An arginine projects from a helix of the target, a DUF2922 domain-containing protein from Acidobacteriota. Around it lie a phenylalanine and several more arginines and lysines, making a largely basic site that the binder, an antibody Fv, meets with both chains.

Target sequence: MKTFEVQFRYRDRNEVTVESTVKVDASSLPGAVGKAAREFVKGLDRKQRFDMNKNGLEITAKSVATTTSAQAETPSAEAAAR

Starting antibody: VH: QVQLQQSGPELVRPGASVKMSCKASGYTFTKYLMHWVKQRPGQALEWIGMISPDDGETTLNQKFRGKATLNVDKSSNTAYMQLSSLTSEDSAVYYCARDSYGLDYWGQGTTLTVSS VL: DIQMTQSPASLSASVGETVTITCRASENVDWELTWYQQKQGKSPQLLVYNADKLAEGVPSRFSGSGSGTQFSLKINSLQPEDFGGYFCQHFSFSSSTFGGGTKLEVK

The two are predicted to dock like this:
Amino acid sequence: MKTFEVQFRYRDRNEVTVESTVKVDASSLPGAVGKAAREFVKGLDRKQRFDMNKNGLEITAKSVATTTSAQAETPSAEAAAR
Amino acid sequence: QVQLQQSGPELVRPGASVKMSCKASGYTFTKYLMHWVKQRPGQALEWIGMISPDDGETTLNQKFRGKATLNVDKSSNTAYMQLSSLTSEDSAVYYCARDSYGLDYWGQGTTLTVSS
Amino acid sequence: DIQMTQSPASLSASVGETVTITCRASENVDWELTWYQQKQGKSPQLLVYNADKLAEGVPSRFSGSGSGTQFSLKINSLQPEDFGGYFCQHFSFSSSTFGGGTKLEVK
């Protein structure tokens, strides 16, 4: 499992850019994008989803350094102290 | 307070057209989709369509294409629905409803009676 | 088009009982299911959105559950004001379908 940072970006019908970043743990980049997208869309109201679907959605994803994850990588010092 | 105030009841003859209104207050009109819903007496709700008030773009249930036309007037925060070529099957209560995560505020309904 | 099958069509219960109403979608709709209450002669009122989230002001005795194709609305410890009609609805950005409704009556 790795931590991924997935950024979502779209323009609403008033030309305002809406941005959100979701951090998720996943075993692959496609899995991370899918997981993050479900969380992102579930948080949108219907007007936001309408605008996103009409104007398009930009998705940028990258793996990030893991410092606090309970994954097979290095556990955080705070998690170990518990 | 969010309110949707619909126009009064209509009694019309077959073949006519009718235009009903839904005036919104208490929120930013252009930030939410507006829906129209039909309910015949004792029947389930039926979705007619929705309109995005900021640019007037509509999506209609295919069943209502050619029957219903949706519009908005942003300056008066009012949504409109026109029904054409009326028949007795169009006799119903018609609701407007605001959409956020679901239809969270509804108008009181406009009763349409189509009578020969 | 997605069909929403709601059951039962009618249900009798006493104040204080717990009831469950179900809604089945003809295909996967993920979490996109909404529940409404409609009292006779009145406009519907939103109860539950995103399958399991209570709308503002809805008493905690109401709860929604399910995902995919099977959904339930549960009302714990029925109160007199809970009798009336209940509808589920699926939304997509391109269409919507309501369930056939459930009439909840006092026994």

Every structure, and every rise, fall or tie in affinity, is a computational estimate rather than a measurement. Numbering is sequential along each chain. Antibody residues are labelled heavy or light, and unlabelled residues belong to the target. Each mutant is built on and compared with the template, the best design so far.

At the outset, that arginine, R46, touches heavy L33, D99 and S100 and light F91. Acidic residues of heavy CDR2 face R13, K47 and K54, while light W31 lies against R38, V41 and K42.

Following heavy L33S/D54G, predicted affinity decreases sharply. In the template, heavy L33 packs against R46, K47 and F50, and heavy D54 touches R13 and forms a salt bridge with K47. The mutant cannot be placed with confidence. It gives up both nonpolar bulk and a charge, and either loss could be responsible.

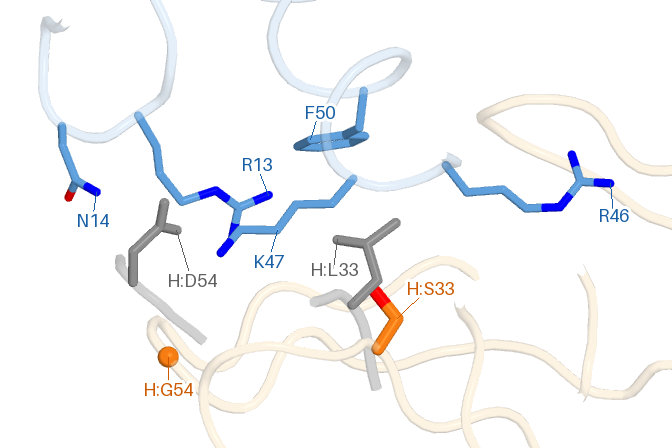
Heavy L33S/D54G near R13, R46, K47 and F50, with old side chains gray, new ones orange and target residues blue. Here and below, any dashes link polar atoms that lie close in one sampled model; the text goes by what most predictions agree on, which may be fewer bonds.

Heavy L33T is predicted to bind far more loosely, again without a reliable pose. This mutation isolates the leucine. Threonine is shorter and more polar, and probably cannot cover the ring of F50 and the aliphatic stems of R46 and K47.

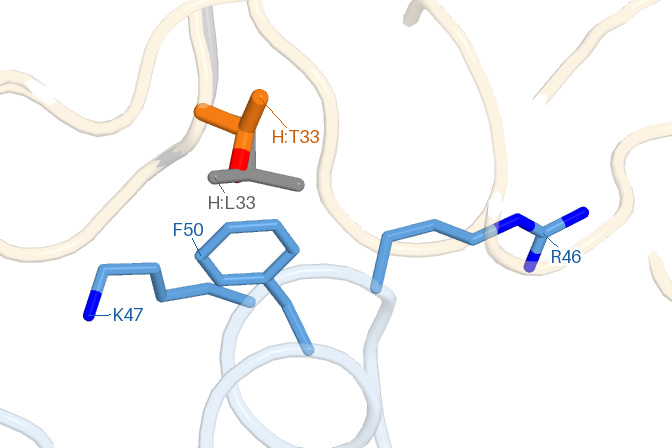
Heavy L33T laid onto the template's pose beside R46, K47 and F50.

With heavy T30F, computed affinity is maintained. The threonine only grazes K47, whereas the phenylalanine rests against N14. A ring against a polar loop residue apparently adds little, and the template is kept.

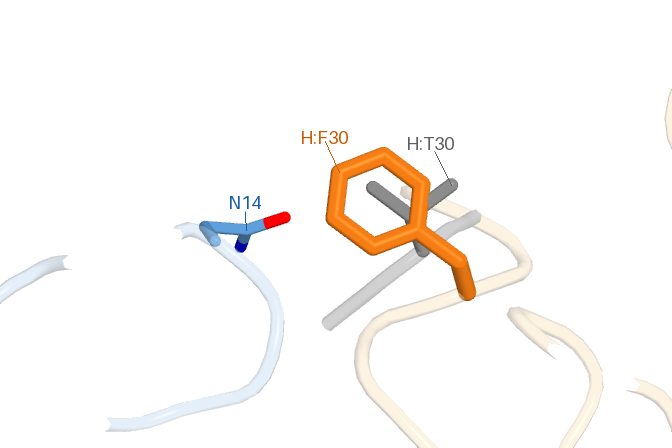
Heavy T30F beside target N14.

The heavy D54N mutant is judged a weaker binder in the model. Asparagine still touches R13 and hydrogen-bonds to its backbone, but the salt bridge to K47 disappears, as does that between heavy D55 and R13. Since the shape hardly changes, the missing charge is the likely cause.

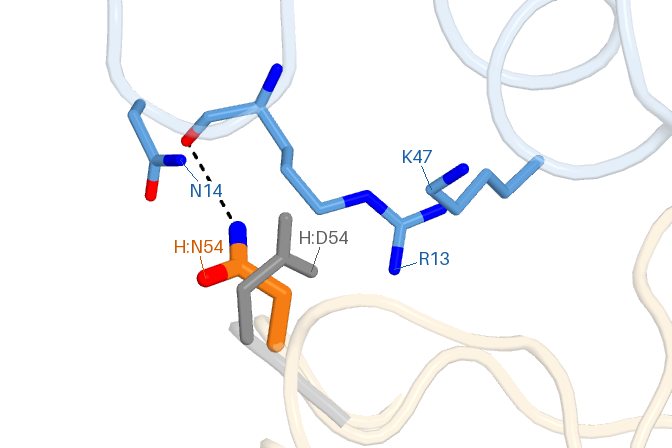
Heavy D54N among R13, N14 and K47.

Heavy D54I is expected to bind more weakly than the template. Isoleucine packs against R13, but the same salt bridges are lost, and heavy L33 and Y101 slip away from R46 and G43, respectively. A new hydrogen bond from heavy T30 to R13 evidently does not compensate. Neither a polar nor a nonpolar neutral residue has matched the acid.

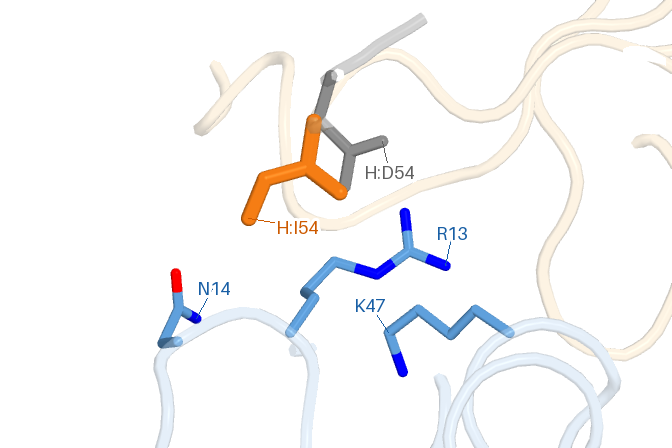
Heavy D54I with R13, N14 and K47.

After heavy D54N/light N50D/light F91H, predicted affinity falls steeply, and no dependable pose emerges. Light N50 had hydrogen-bonded to the K42 backbone, which an aspartate, lacking a donor, may be unable to do. Histidine also makes the light F91 surface against R46 more polar. Heavy D54N alone costs less, suggesting that the light mutations add to the damage.

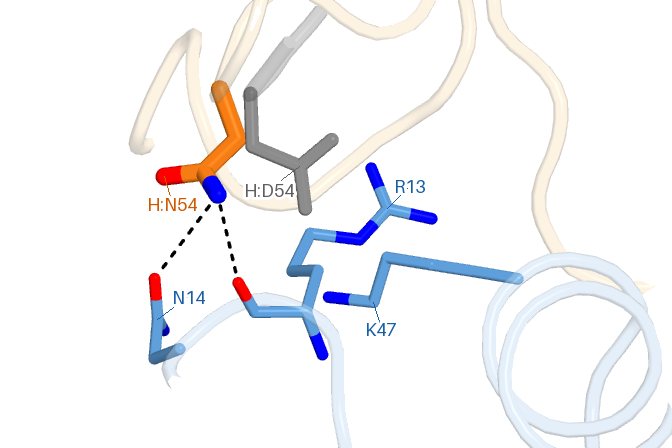
Heavy D54N near R13, N14 and K47.

Heavy Y32W binds more loosely in the prediction. The tyrosine only brushes D45 and K47, while the larger tryptophan presses on K47. Heavy T30 and S52 gain hydrogen bonds to R13, but the salt bridges from heavy D54 to K47 and heavy D55 to R13 vanish. The indole may be displacing the lysine from its acidic partner.

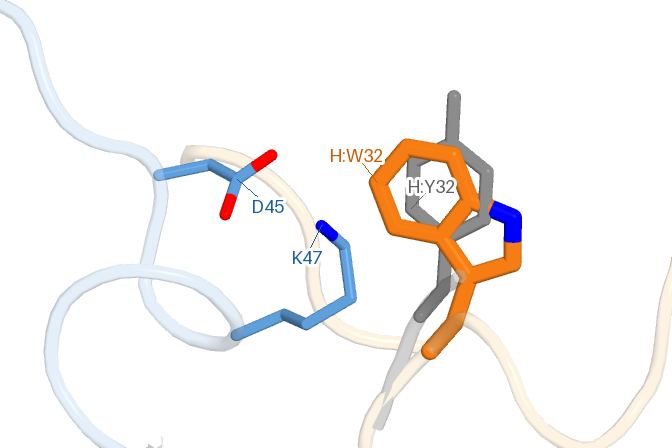
Heavy Y32W next to D45 and K47.

With heavy E57S/heavy Y101F/light V29I, computed affinity improves, and this mutant becomes the template. Heavy F101 keeps the packing against G43, L44 and D45 without the tyrosine's hydrogen bond to the G43 backbone. Heavy S57 still touches F50 but gives up salt bridges to R13 and K54, and heavy D55 loses its bridge to R13. Light residue 29 makes no lasting contact in either form. These contacts do not explain the gain, and no single mutation can be credited.

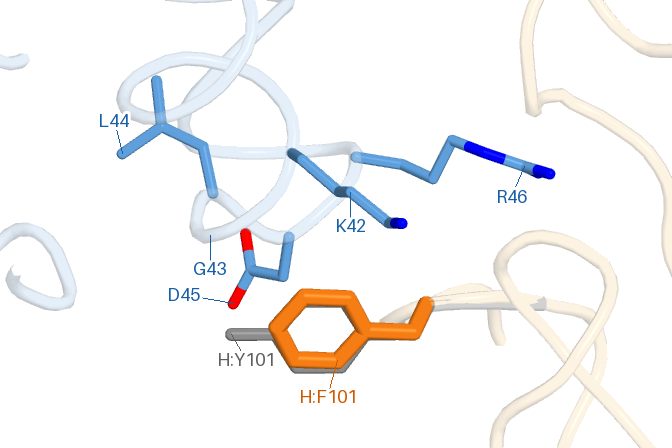
Heavy Y101F beside K42, G43, L44, D45 and R46, with the old binder laid onto the new pose.

The heavy L33K/heavy S52Y/light F91L mutant is judged far worse in predicted binding, and its position on the target is uncertain. Lysine brings a positive charge to where leucine met R46 and K47, tyrosine may crowd F50 where serine fitted, and light residue 91 loses its ring against R46. Any of these could contribute.

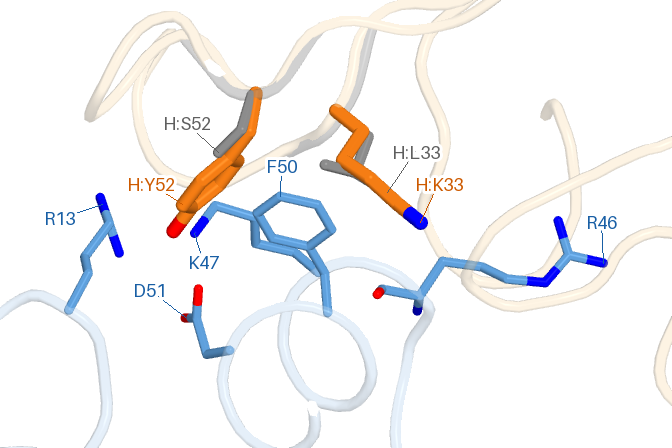
Heavy L33K/S52Y laid onto the template's pose near R13, R46, K47, F50 and D51.

Heavy K31W/M50I/S52I is expected to bind more weakly. The tryptophan, like the lysine it replaces, scarcely reaches K47. Both isoleucines keep their predecessors' contact with F50, and heavy I52 also touches R13. A salt bridge that heavy D55 makes with K54 in this template is lost, so the added nonpolar bulk may disturb the acidic loop.

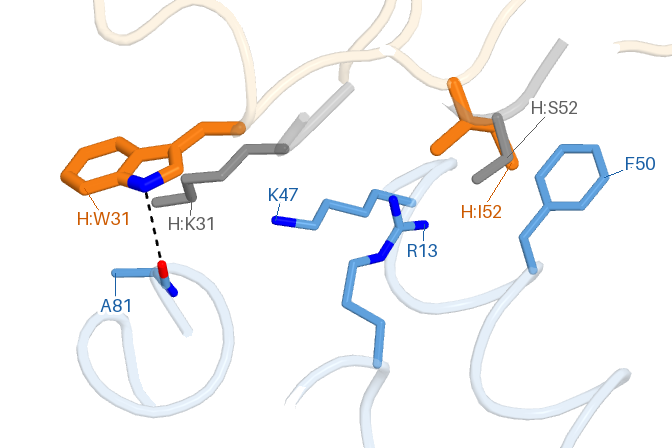
Heavy S52I/K31W with R13, K47 and F50.

Following light W31F, predicted affinity increases, and the mutation is carried forward. Phenylalanine covers R38, V41 and K42, just as tryptophan did. Across the interface, heavy T30 gains a backbone hydrogen bond with K47, heavy S52 trades packing on F50 for a hydrogen bond to R13, and heavy D55 regains its salt bridge with R13. Heavy D54 packs less against R13 but moves clear of the like-charged D51. The smaller ring perhaps lets the whole antibody settle more favorably.

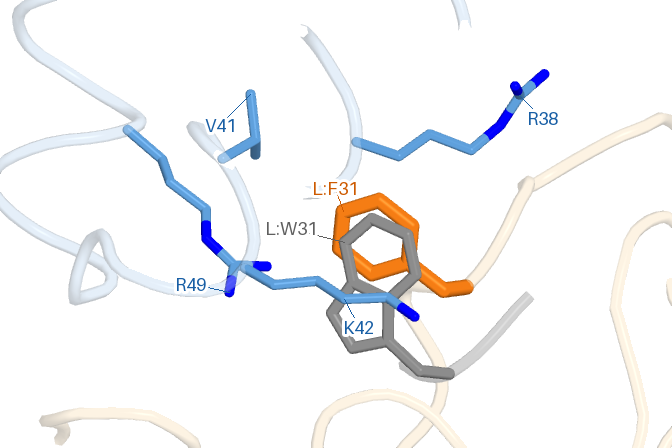
Light W31F against R38, V41, K42 and R49.

Heavy F101E/light N50E/light F91Y is predicted to bind much more loosely and yields no trustworthy pose. One glutamate replaces the ring lying on G43, L44 and the acidic D45. The other replaces an amide that hydrogen-bonds to R49 and the K42 backbone, while tyrosine adds a hydroxyl near R46. Even on a basic site, extra acids seem unhelpful where they displace packing or hydrogen bonds.

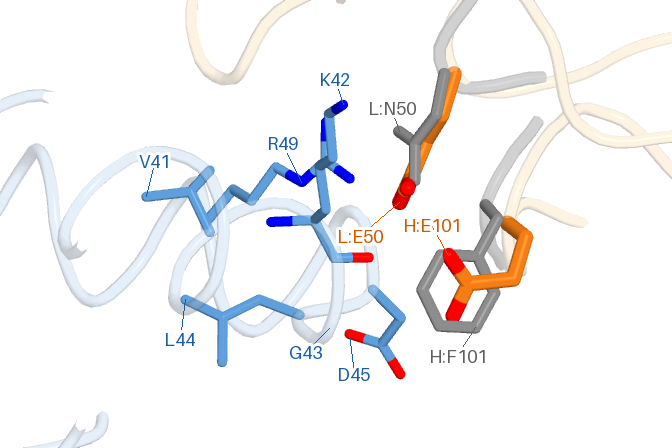
Heavy F101E/light N50E laid onto the template's pose near K42, G43, L44, D45 and R49.

With heavy D54E/heavy S57E/light S92F, computed affinity improves, giving a new template. Heavy E54 keeps the K47 salt bridge and exchanges the one to R13 for a hydrogen bond to N14. Heavy residue 57, which as serine now hardly reaches R13, returns to glutamate, bridging R13 and K54 and touching F50. Light F92 packs against N53 where serine had no stable contact, and light F93 gains contact with K54. All are plausible contributors, but their shares cannot be separated.

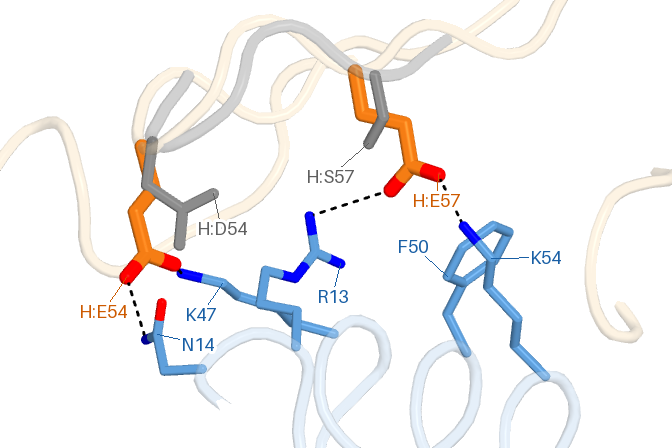
Heavy D54E/S57E among R13, N14, K47, F50 and K54.

The heavy D55Y/heavy F101D/light D30S mutant is judged a much weaker binder in the model, which finds no convincing pose. It removes the acids that pair heavy D55 with R13 and light D30 with R38. It also replaces the ring beside D45 with an acid, which may be repelled.

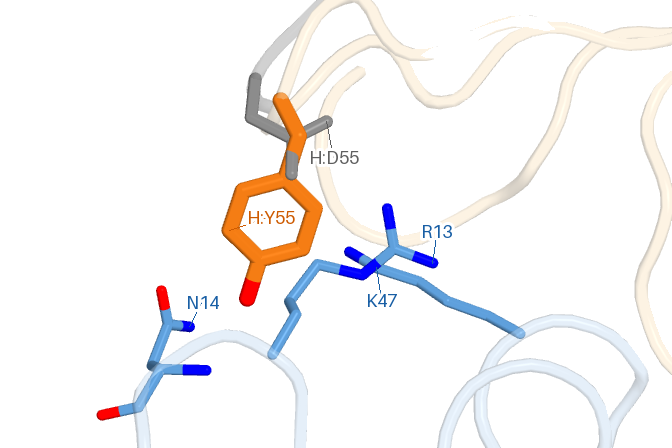
Heavy D55Y laid onto the template's pose near R13, N14 and K47.

Heavy T59L/heavy S100H/light E32Y is expected to bind far more weakly, with its placement unresolved. Heavy T59 only skims F50, and light E32 now has just glancing contact with V41, R46 and R49. Heavy S100, however, shares a backbone-to-backbone hydrogen bond with R46. Larger side chains may prevent so close an approach.

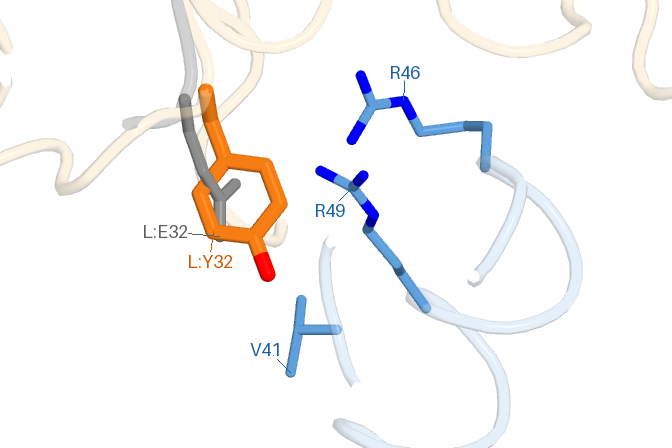
Light E32Y laid onto the template's pose beside V41, R46 and R49.

After heavy D55I/heavy T59S/light N50Q, predicted affinity drops greatly, and the pose is again uncertain. Isoleucine cannot form the salt bridge to R13, and serine trims a marginal contact with F50. Glutamine retains the amide of light N50, but its extra methylene may misalign the hydrogen bonds to K42 and R49.

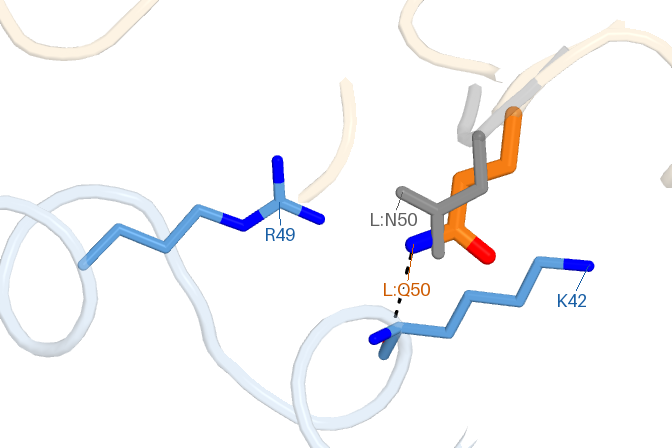
Light N50Q near K42 and R49.

Heavy T30E/light D30A/light F91L is predicted to bind far more loosely. Heavy E30 keeps the backbone hydrogen bond with K47, and light L91 touches F50 as well as R46. Light A30, however, loses both packing and the salt bridge with R38, and light F92 and F93 lose contact with N53 and K54, respectively. These losses appear to outweigh a new backbone hydrogen bond between heavy F101 and R46.

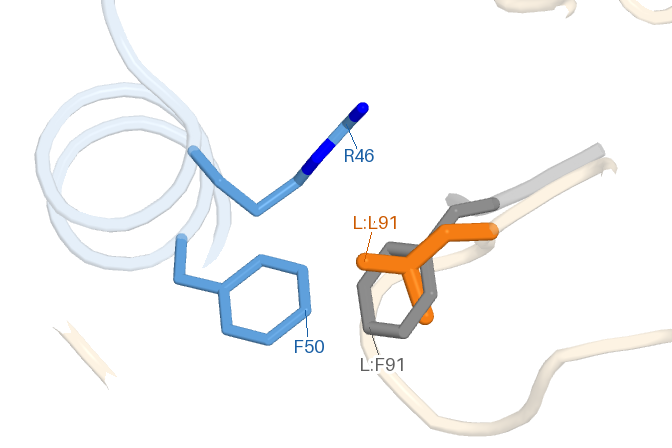
Light F91L beside R46 and F50.

The best design carries heavy D54E/Y101F and light V29I/W31F/S92F, with heavy E57 restored. Its interface is modelled with confidence, and it is predicted to bind far better than the starting antibody.

Final antibody: VH: QVQLQQSGPELVRPGASVKMSCKASGYTFTKYLMHWVKQRPGQALEWIGMISPEDGETTLNQKFRGKATLNVDKSSNTAYMQLSSLTSEDSAVYYCARDSFGLDYWGQGTTLTVSS VL: DIQMTQSPASLSASVGETVTITCRASENIDFELTWYQQKQGKSPQLLVYNADKLAEGVPSRFSGSGSGTQFSLKINSLQPEDFGGYFCQHFFFSSSTFGGGTKLEVK

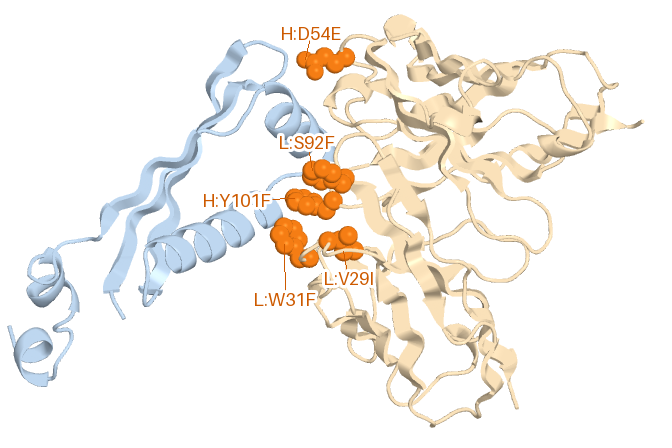
The final complex, with the target pale blue, the binder pale orange and side chains that differ from the start as orange spheres.

For this target, the predictions favor nonpolar packing around R46, with acids placed to meet particular basic residues. Single mutations give the firmest guidance: leucine rather than threonine at heavy 33, an acid at heavy 54 facing K47, tyrosine rather than tryptophan at heavy 32, and phenylalanine rather than tryptophan at light 31.

Combined mutants support the rest less directly. They favor acids at heavy 55 and 57 for R13 and K54, and at light 30 for R38. They also favor phenylalanines at heavy 101, light 91 and light 92, a small serine at heavy 100, and asparagine at light 50. Heavy D99 and light F93, never varied, hold R46 and the patch of F50, N53 and K54 in the final model. The changes to avoid are removing the paired acids, adding bulk at heavy 52 or 100, and putting acids at heavy 101 or light 50 merely because the site is basic.